The target is a YebF family protein from Enterobacterales.

Target sequence: MKIRKKLTFVIVFVLATYYIGNEIQAFVEGTGPSCDTLTYEQAMETISKDYLEYRMPRWDRDSEKLGTRSPVLSFDKENTQLSDVYFVPFKAEGTRGVISYFAIYDCKRGVVEYSVE

Starting minibinder sequence: SEEALLRALGIDPNSPNLAEELRQKIEDYKKGKVYDADLPDYDPEKSYLYRFAVKMLAEVEAQQ

The predicted pose of the binder on its target:
């Protein structure tokens, strides 16, 4: 009885520490798919959604420059590069102007980062 | 490619002062003086470009 209770506790402890360790590793490395498992169209859909649904509602600076929160996006497929991220040049065209961006889509982390040309 | 990522950082890949420009960009990311820092939970360690700049600087300095 006492030996069986100790063994059960050890097994539960080992499973719990294994589970906690996996959660930490997933947080650090990301649990999303590798970029090379996504098609170009899937990657552009994710970038479009992040830009239009997450960034633009929060980006007063860029929406003011463009004159809209729903600019037309034009992705530069020929200069898109795939590695451990999607590197994507694109333009956002609004009523007041155009902004040229680079999107860096980290597929494993599920994060899109932006810089300007 | 490294050239494309340097362009995203605003750095000329052929700059004679590549290490110095990378050090400046690394500081800009740490201080949140970059385009993408206009978000409430900004963390330079989560930036792919920041991590690239750190790695690239180490490689450039190792060749000197």
């Amino acid at each position: 009885m006492k030996i069986r209770k100790k063994l059960t506790f050890v097994i539960v402890f080992v499973l719990a520490t294994y589970y906690i360790g996996n959660e930490i590793q997933a947080f650090v490395e990301g649990t999303g798919p590798s970029c090379d498992t996504l098609t170009y169209e899937q990657a552009m859909e994710t970038i479009s959604k992040d830009y239009l649904e997450y960034r633009m509602p929060r980006w007063d600076r860029d929406s003011e420059k463009l004159g809209t929160r729903s600019p037309v996006l034009s992705f530069d497929k020929e200069n898109t590069q795939l590695s451990d991220v999607y590197f994507v040049p694109f333009k956002a065209e609004g009523t007041r102007g155009v902004i040229s961006y680079f999107a860096i889509y980290d597929c494993k982390r599920g994060v899109v980062e932006y810089s300007v040309e | 490619s490294e050239e494309a990522l340097l362009r995203a950082l605003g750095i000329d890949p052929n700059s004679p002062n590549l290490a110095e420009e990378l050090r400046q960009k690394i500081e800009d990311y740490k201080k949140g003086k970059v385009y993408d820092a206009d978000l409430p939970d900004y963390d330079p360690e989560k930036s792919y470009l920041y991590r690239f700049a750190v790695k690239m600087l180490a490689e450039v300095e190792a060749q000197q």

All structures and binding outcomes described here were predicted by computer, and none was measured in an experiment.

The first trial made three replacements in the starting binder, which served as the parent: D to S at position 36, L to R at position 39 and R to A at position 51. D36 had formed a salt bridge with the target's R55, L39 had rested on target Y54 and R55, and R51 had paired with target D106. The design ranked about the same. S36 hydrogen-bonded to target E113, R39 kept the Y54 contact and A51 had no steady partner, suggesting that neither salt bridge was essential.

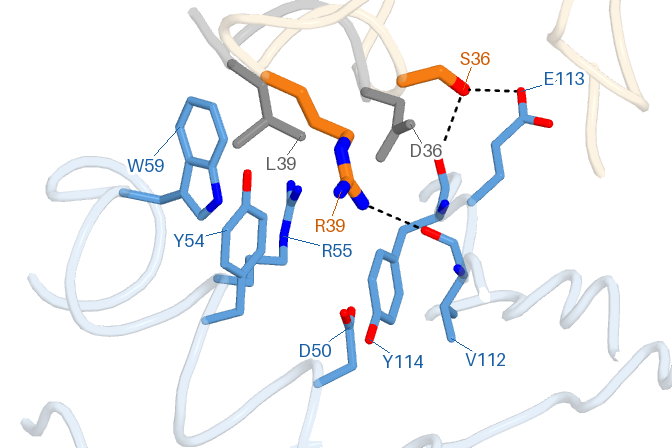
D to S at position 36 and L to R at position 39 near target Y54, R55 and E113, with old side chains gray, new ones orange and target residues blue. Each close-up shows one of several predicted models, with close polar atoms joined by dashes; the discussion ignores those that don't recur across predictions.

Trial 2 changed A to E at position 4, Y to F at position 35 and L to F at position 49. A4 had touched target F87. Y35 had lain among target W59, Y101 and V116, hydrogen-bonding to R61 and D62, while L49 had packed against target I104 and bonded to E113 through the backbone. Predicted affinity fell sharply. E4 bonded to target Q81, but the hydrogen bonds at positions 35 and 49 disappeared, as did that of binder Y48 with target D84. These losses may have added up.

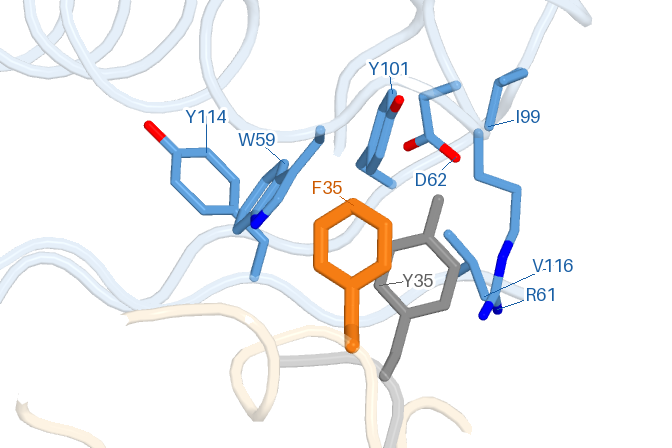
Y to F at position 35, with target W59, R61, D62 and Y101.

Next came R to V at position 7, S to N at position 47 and L to N at position 49. R7 had only grazed target F102, S47 had hydrogen-bonded to target E113, and L49 had covered target I104. The design ranked far worse, and no reliable bound arrangement emerged. Placing a polar amide against hydrophobic I104 was one plausible cause.

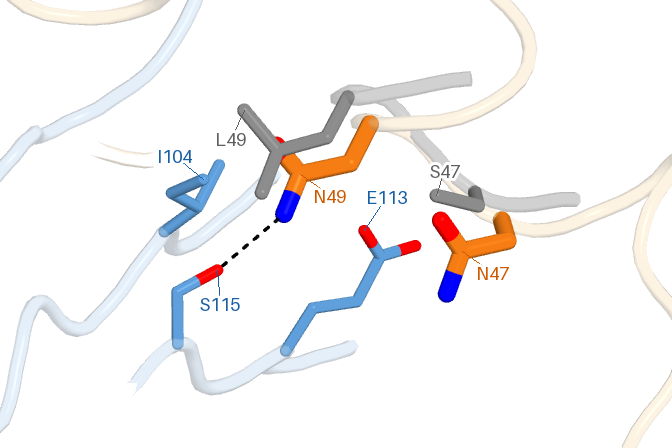
L to N at position 49 and S to N at position 47, with target I104, E113 and S115.

Trial 4 combined A to E at position 4, D to R at position 36 and D to W at position 38. A4 had sat on target F87, D36 had paired with target R55, and D38 had brushed target W59 and R61. Predicted affinity decreased greatly. W38 packed on target R58 and W59, but R36 made only faint contacts and binder Y35 lost target D62. E4 again reached target Q81, while binder S1 lost a hydrogen bond there. The bulkier residues may have unsettled the loop.

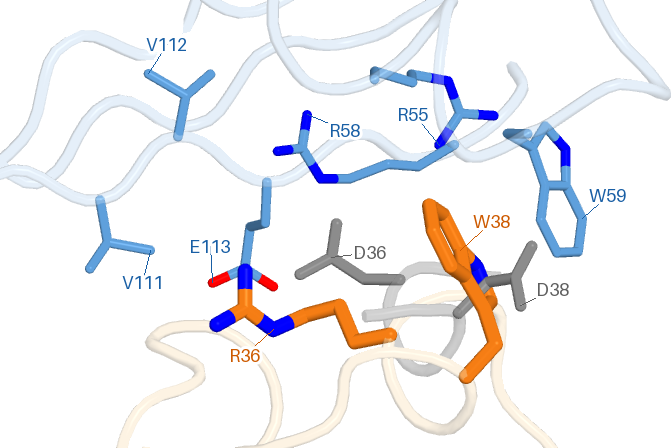
D to R at position 36 and D to W at position 38 near target R55, R58 and W59, with the old binder overlaid on the new pose.

In trial 5 the replacements were Y to N at position 29, Y to W at position 35 and L to I at position 49. Y29 had just reached target E113, Y35 had nestled beside target W59, and L49 had met target I104. This design ranked worse. I49 preserved the leucine's contacts and N29 had none, while W35 merely skimmed target Y114 and S115. The larger ring probably did not fit the tyrosine's site.

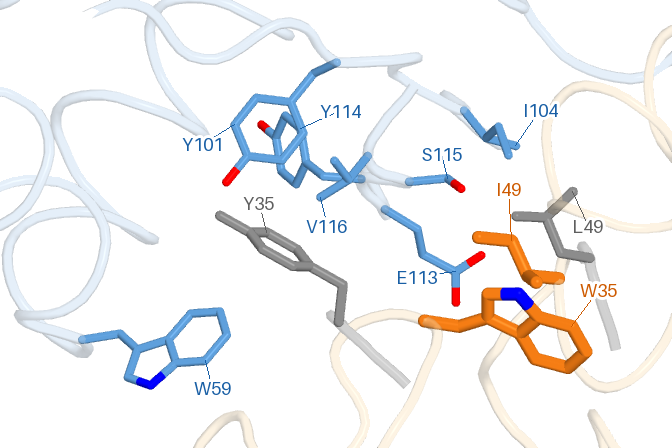
Y to W at position 35 and L to I at position 49, with target W59, I104 and Y114.

Trial 6 introduced R to K at position 7, Y to H at position 29 and L to A at position 39. R7 and Y29 had lightly touched target F102 and E113 respectively, and L39 had packed on target Y54 and R55. Predicted affinity was essentially unchanged. K7 and H29 stayed marginal and A39 scarcely reached R55, so the leucine's packing seemed to contribute little.

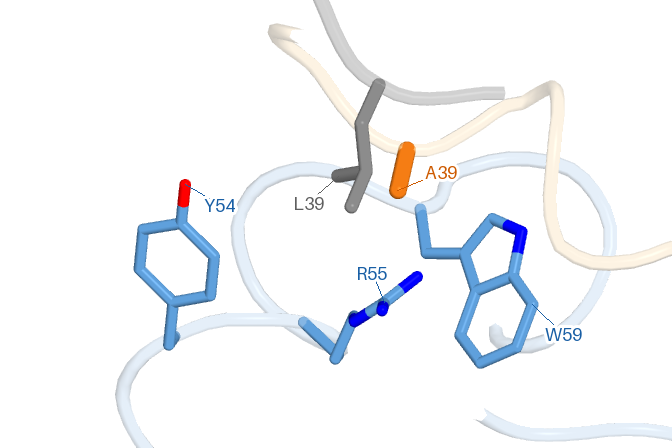
L to A at position 39, with target Y54, R55 and W59.

The seventh trial made A to Y at position 4, Y to F at position 35 and L to V at position 49, where the old residues had contacted target F87, the W59 region and I104 respectively. Predicted affinity decreased. Y4 packed on target Q81 and F87, but binder S1 and A8 lost their hydrogen bonds to target Q81 and S115, perhaps because the ring displaced the first helix. F35 lacked the tyrosine's hydrogen bonds, and the shorter V49 no longer packed on I104.

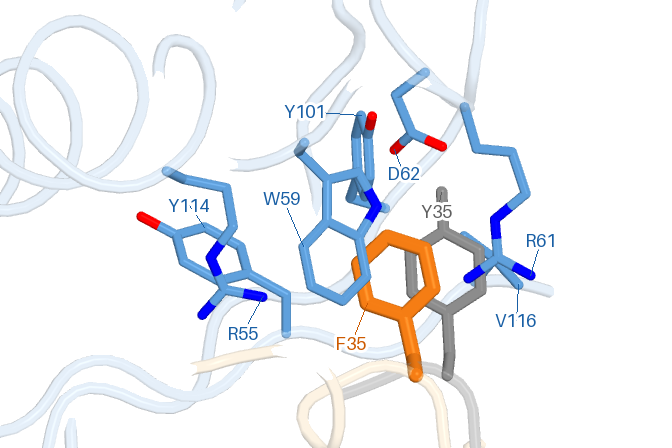
Y to F at position 35, with target W59, R61, D62 and Y114.

Trial 8 changed Y to S at position 35, L to Q at position 39 and S to H at position 47. Y35 and L39 had lain along the target's surface around W59 and R55, and S47 had bonded to target E113. The result ranked worse than the parent. H47 kept that bond, but neither S35 nor Q39 held a steady contact. The loop had apparently given up its packing with nothing in return.

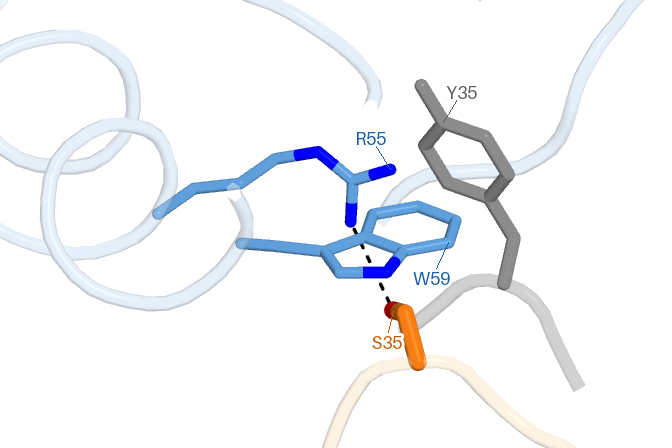
Y to S at position 35 near target R55 and W59, with the old binder superimposed on the new pose.

Trial 9 brought D to F at position 36, S to A at position 47 and Y to W at position 48. D36 had paired with target R55 and S47 with target E113. Y48, in the third helix, had packed on target V85 and I104 and hydrogen-bonded to D84. There was a large fall in predicted affinity. F36 found packing on target W59 and Y114, but A47 lost the E113 bond and W48 the D84 bond. Removing these neighbouring hydroxyl groups likely outweighed the added hydrophobic contact.

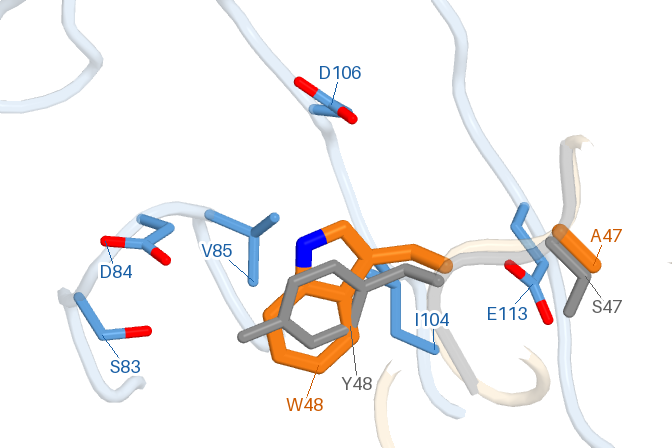
Y to W at position 48 and S to A at position 47, with target D84, V85, I104 and E113.

The tenth trial made E to D at position 21, Y to E at position 35 and D to E at position 36. E21 had no steady target partner, whereas Y35 had packed around target W59 and D36 had bridged to target R55. The ranking hardly moved. D21 stayed out of contact, and both glutamates touched the target only lightly. Binder D41 gained a salt bridge with target R58, so an acidic loop facing this arginine-rich region may have made up for the lost ring.

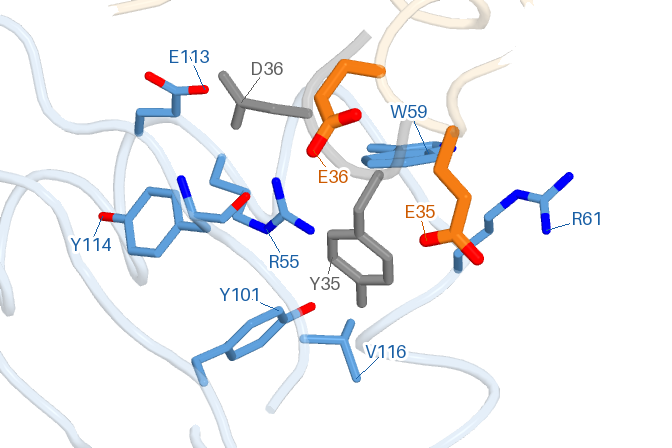
Y to E at position 35 and D to E at position 36, with target R55, W59, R61 and Y114.

Trial 11 used Y to K at position 35, D to I at position 36 and S to T at position 47. The old residues had bonded to target R61, R55 and E113 respectively. Predicted affinity dropped steeply, and the binder shifted on the target. K35 sat near the positive R61, I36 grazed target W59, and T47 lost the E113 bond. Charge repulsion probably contributed, since the preceding design had tolerated glutamate at position 35.

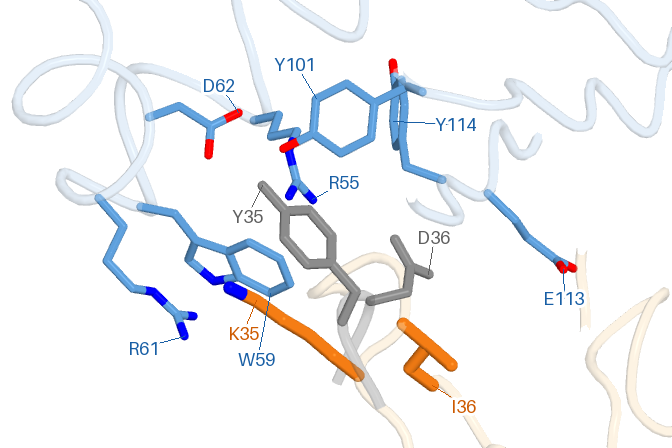
Y to K at position 35 and D to I at position 36, with target R55, W59 and R61.

In trial 12 the binder received A to G at position 8, Y to G at position 35 and L to F at position 49. A8 had packed on target F102 and made a backbone hydrogen bond with S115, Y35 had covered target W59, and L49 had lain on target I104. The design ranked far worse and had no dependable pose. Glycine removes packing and loosens the backbone, which may have mattered in both helix and loop.

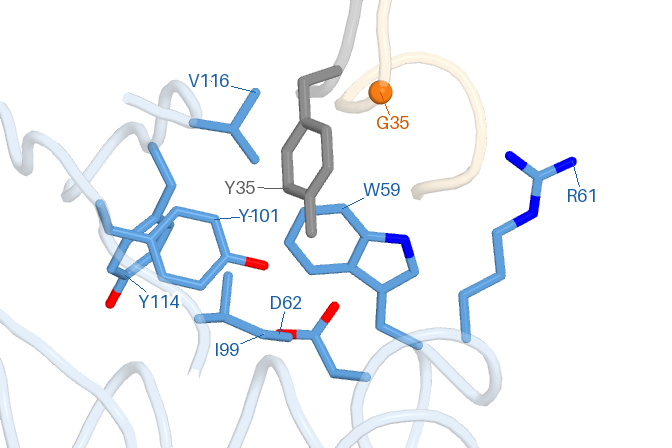
Y to G at position 35, with target W59, R61, D62 and Y101.

Trial 13 combined R to K at position 7, Y to L at position 35 and L to F at position 49. R7 had brushed target F102, Y35 had bonded to target R61 and D62, and L49 to target E113. Predicted affinity fell. K7 had no steady contact. L35 still packed on target W59 and Y101, and F49 on target I104, but neither kept its predecessor's hydrogen bonds. Hydrophobic contact alone seemed a poor substitute.

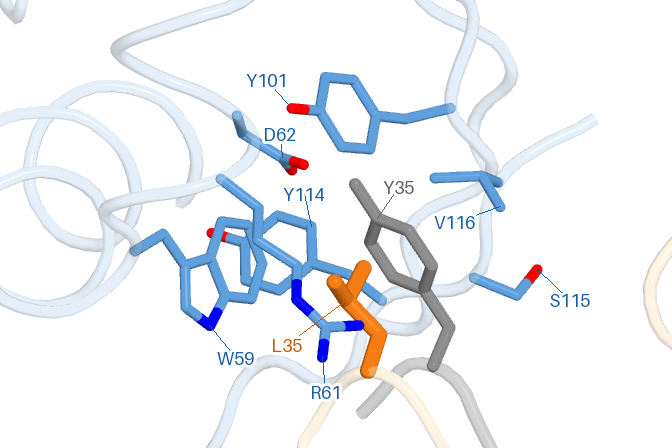
Y to L at position 35, with target W59, Y101, Y114 and S115.

Trial 14 made L to F at position 5, Y to E at position 35 and D to E at position 36. L5, in the first helix, had only just reached target F87, while Y35 and D36 had engaged target W59 and R55. Predicted affinity rose, and this design became the parent. F5 packed on target V85 and F87, E35 rested on W59, and E36 grazed target Y114. The same glutamates had been neutral in trial 10, whose other replacement lay away from the interface. The gain therefore probably came from F5, whose ring covered more of the hydrophobic strand.

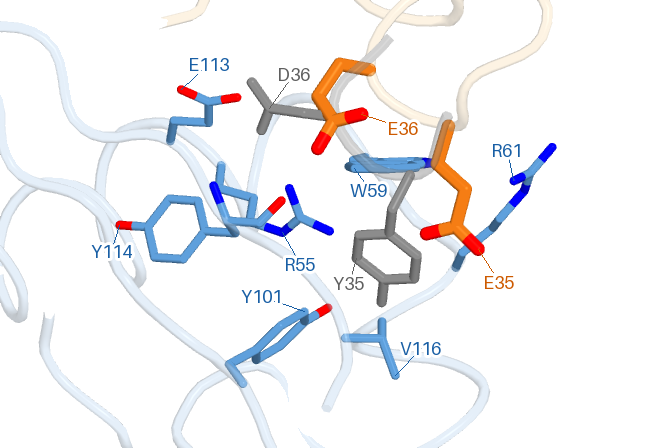
Y to E at position 35 and D to E at position 36, with target R55, W59, E113 and Y114.

Trial 15 changed the new parent by A to L at position 8, K to R at position 46 and Y to V at position 48. A8 had fitted against target F87 and F102, K46 had skimmed target V111, and Y48 had spanned target D84, V85 and I104. It ranked far worse. R46 remained peripheral, V48 lost D84 and V85, and L8 lost the backbone bond to target S115. Binder A4 and F5 also lost packing, suggesting that leucine pushed the first helix away while valine left a gap.

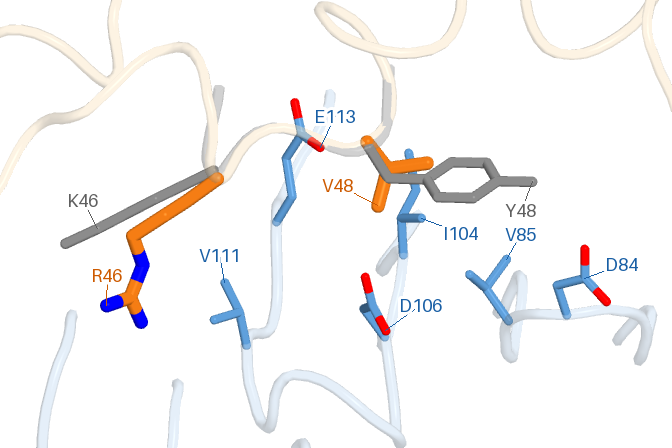
Y to V at position 48 and K to R at position 46, with target D84, V85, I104 and V111.

Trial 16 introduced L to D at position 39, D to A at position 43 and Q to A at position 63. In this parent L39 had packed on target R58 and W59, and the other two had no steady target contact. Predicted affinity increased, and all three replacements were carried forward. D39 barely reached R58 and A63 remained free, but A43 packed on target I24. Binder E45 and K46 settled on target I24 and F27, and binder E35 gained a salt bridge with target R55. Removing a charge beside the hydrophobic helix and adding one near the arginines may both have helped, although neither was tested alone.

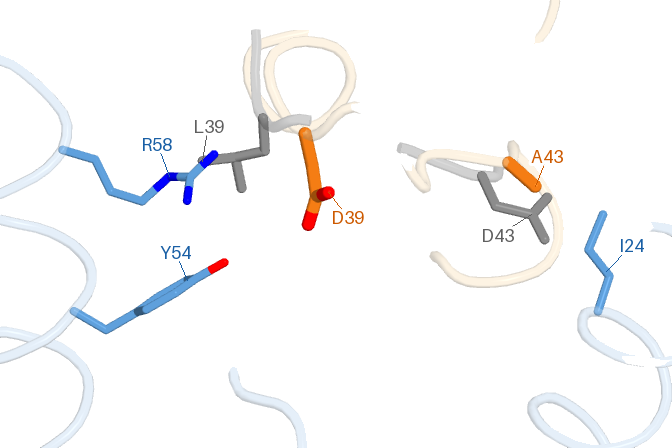
L to D at position 39 and D to A at position 43 near target I24, Y54 and R58, with the old binder overlaid on the new pose.

Trial 17 made A to G at position 4, E to D at position 21 and K to E at position 30. Only A4 had steadily touched the target, at F87. The design ranked level with the parent. G4 kept just a faint contact and the other two stayed clear of the target, so the alanine's methyl group appeared dispensable.

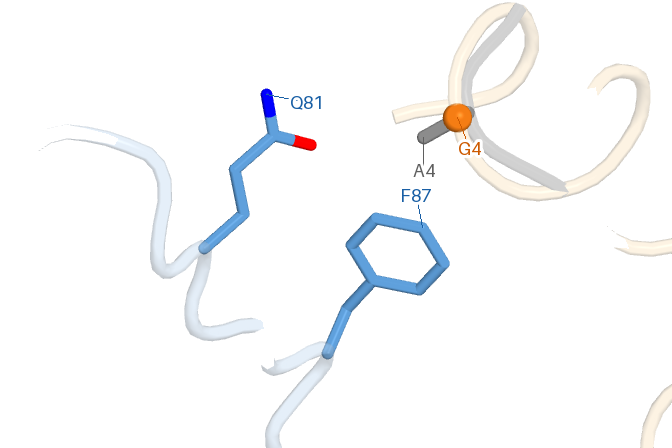
A to G at position 4, with target Q81 and F87.

Trial 18 combined E to Y at position 36, D to N at position 38 and Y to T at position 48. E36 had sat near the like-charged target E113, D38 had brushed target W59, and Y48 had bonded to target D84. Predicted affinity decreased markedly. Y36 packed on E113 and N38 had no steady partner. T48 bonded to target R109 but lost D84 and V85, and the loop's contacts with target I24 and F27 vanished. Threonine was probably too short to stand in for tyrosine.

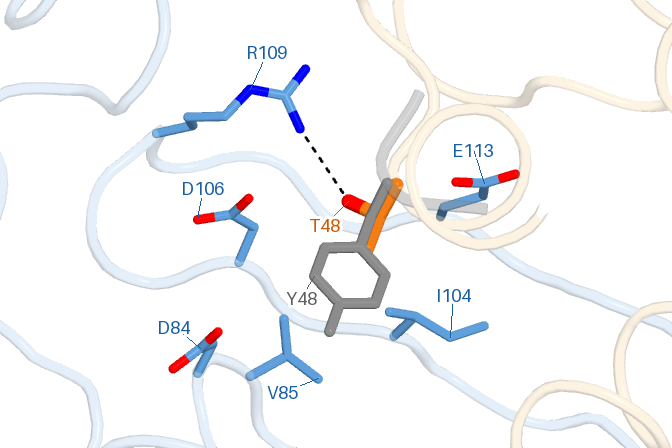
Y to T at position 48, with target D84, V85, I104 and R109.

Trial 19 changed S to L at position 1, E to R at position 36 and D to E at position 38. S1 had hydrogen-bonded to target Q81, E36 had lain close to target E113, and D38 had grazed target W59. Predicted affinity held steady. L1 packed on target Q81 and S83, R36 formed a salt bridge with E113, and E38 formed another with target R61. The contacts did not explain the lack of gain, though exposed salt bridges often add little.

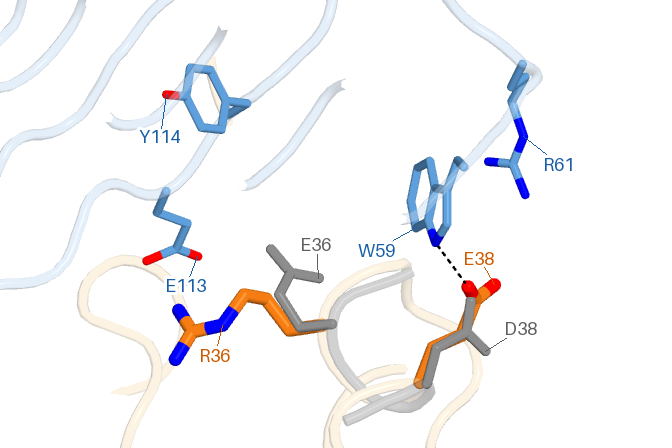
D to E at position 38 and E to R at position 36, with target W59, R61 and E113.

The best design was that of trial 16, which ranked far better than the start and had a confidently predicted interface. It carried F5, E35, E36, D39, A43 and A63.

Final sequence: SEEAFLRALGIDPNSPNLAEELRQKIEDYKKGKVEEADDPDYAPEKSYLYRFAVKMLAEVEAAQ

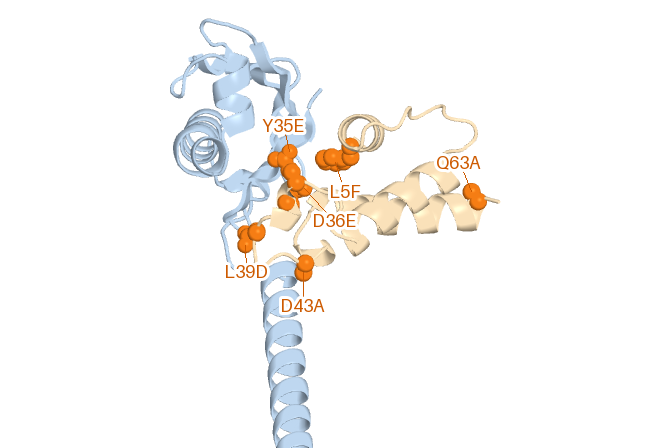
The final complex, with the target pale blue, the binder pale orange and side chains that differ from the start shown as orange spheres.

The predictions favored a binder that covered the target's hydrophobic strand residues V85, F87, F102 and I104 while keeping the surrounding hydrogen bonds. In the first helix, this meant an aromatic F5, alanine at position 8 and a small residue at position 4. At the start of the third helix, it meant S47 bonded to target E113, Y48 reaching target D84 and V85, and L49 on target I104. Every design that altered position 8, 47, 48 or 49 ranked worse, although each carried other replacements too.

In the loop, the predictions favored acidic side chains toward target R55, R58 and R61, notably E35, and a small nonpolar A43 against target I24. Positions 36 and 39 accepted varied chemistry, and extra salt bridges did not ensure a better rank. The modelled results argued against a positive charge at position 35, bulk at positions 4 and 8, and giving up the hydroxyl-bearing ring of Y48.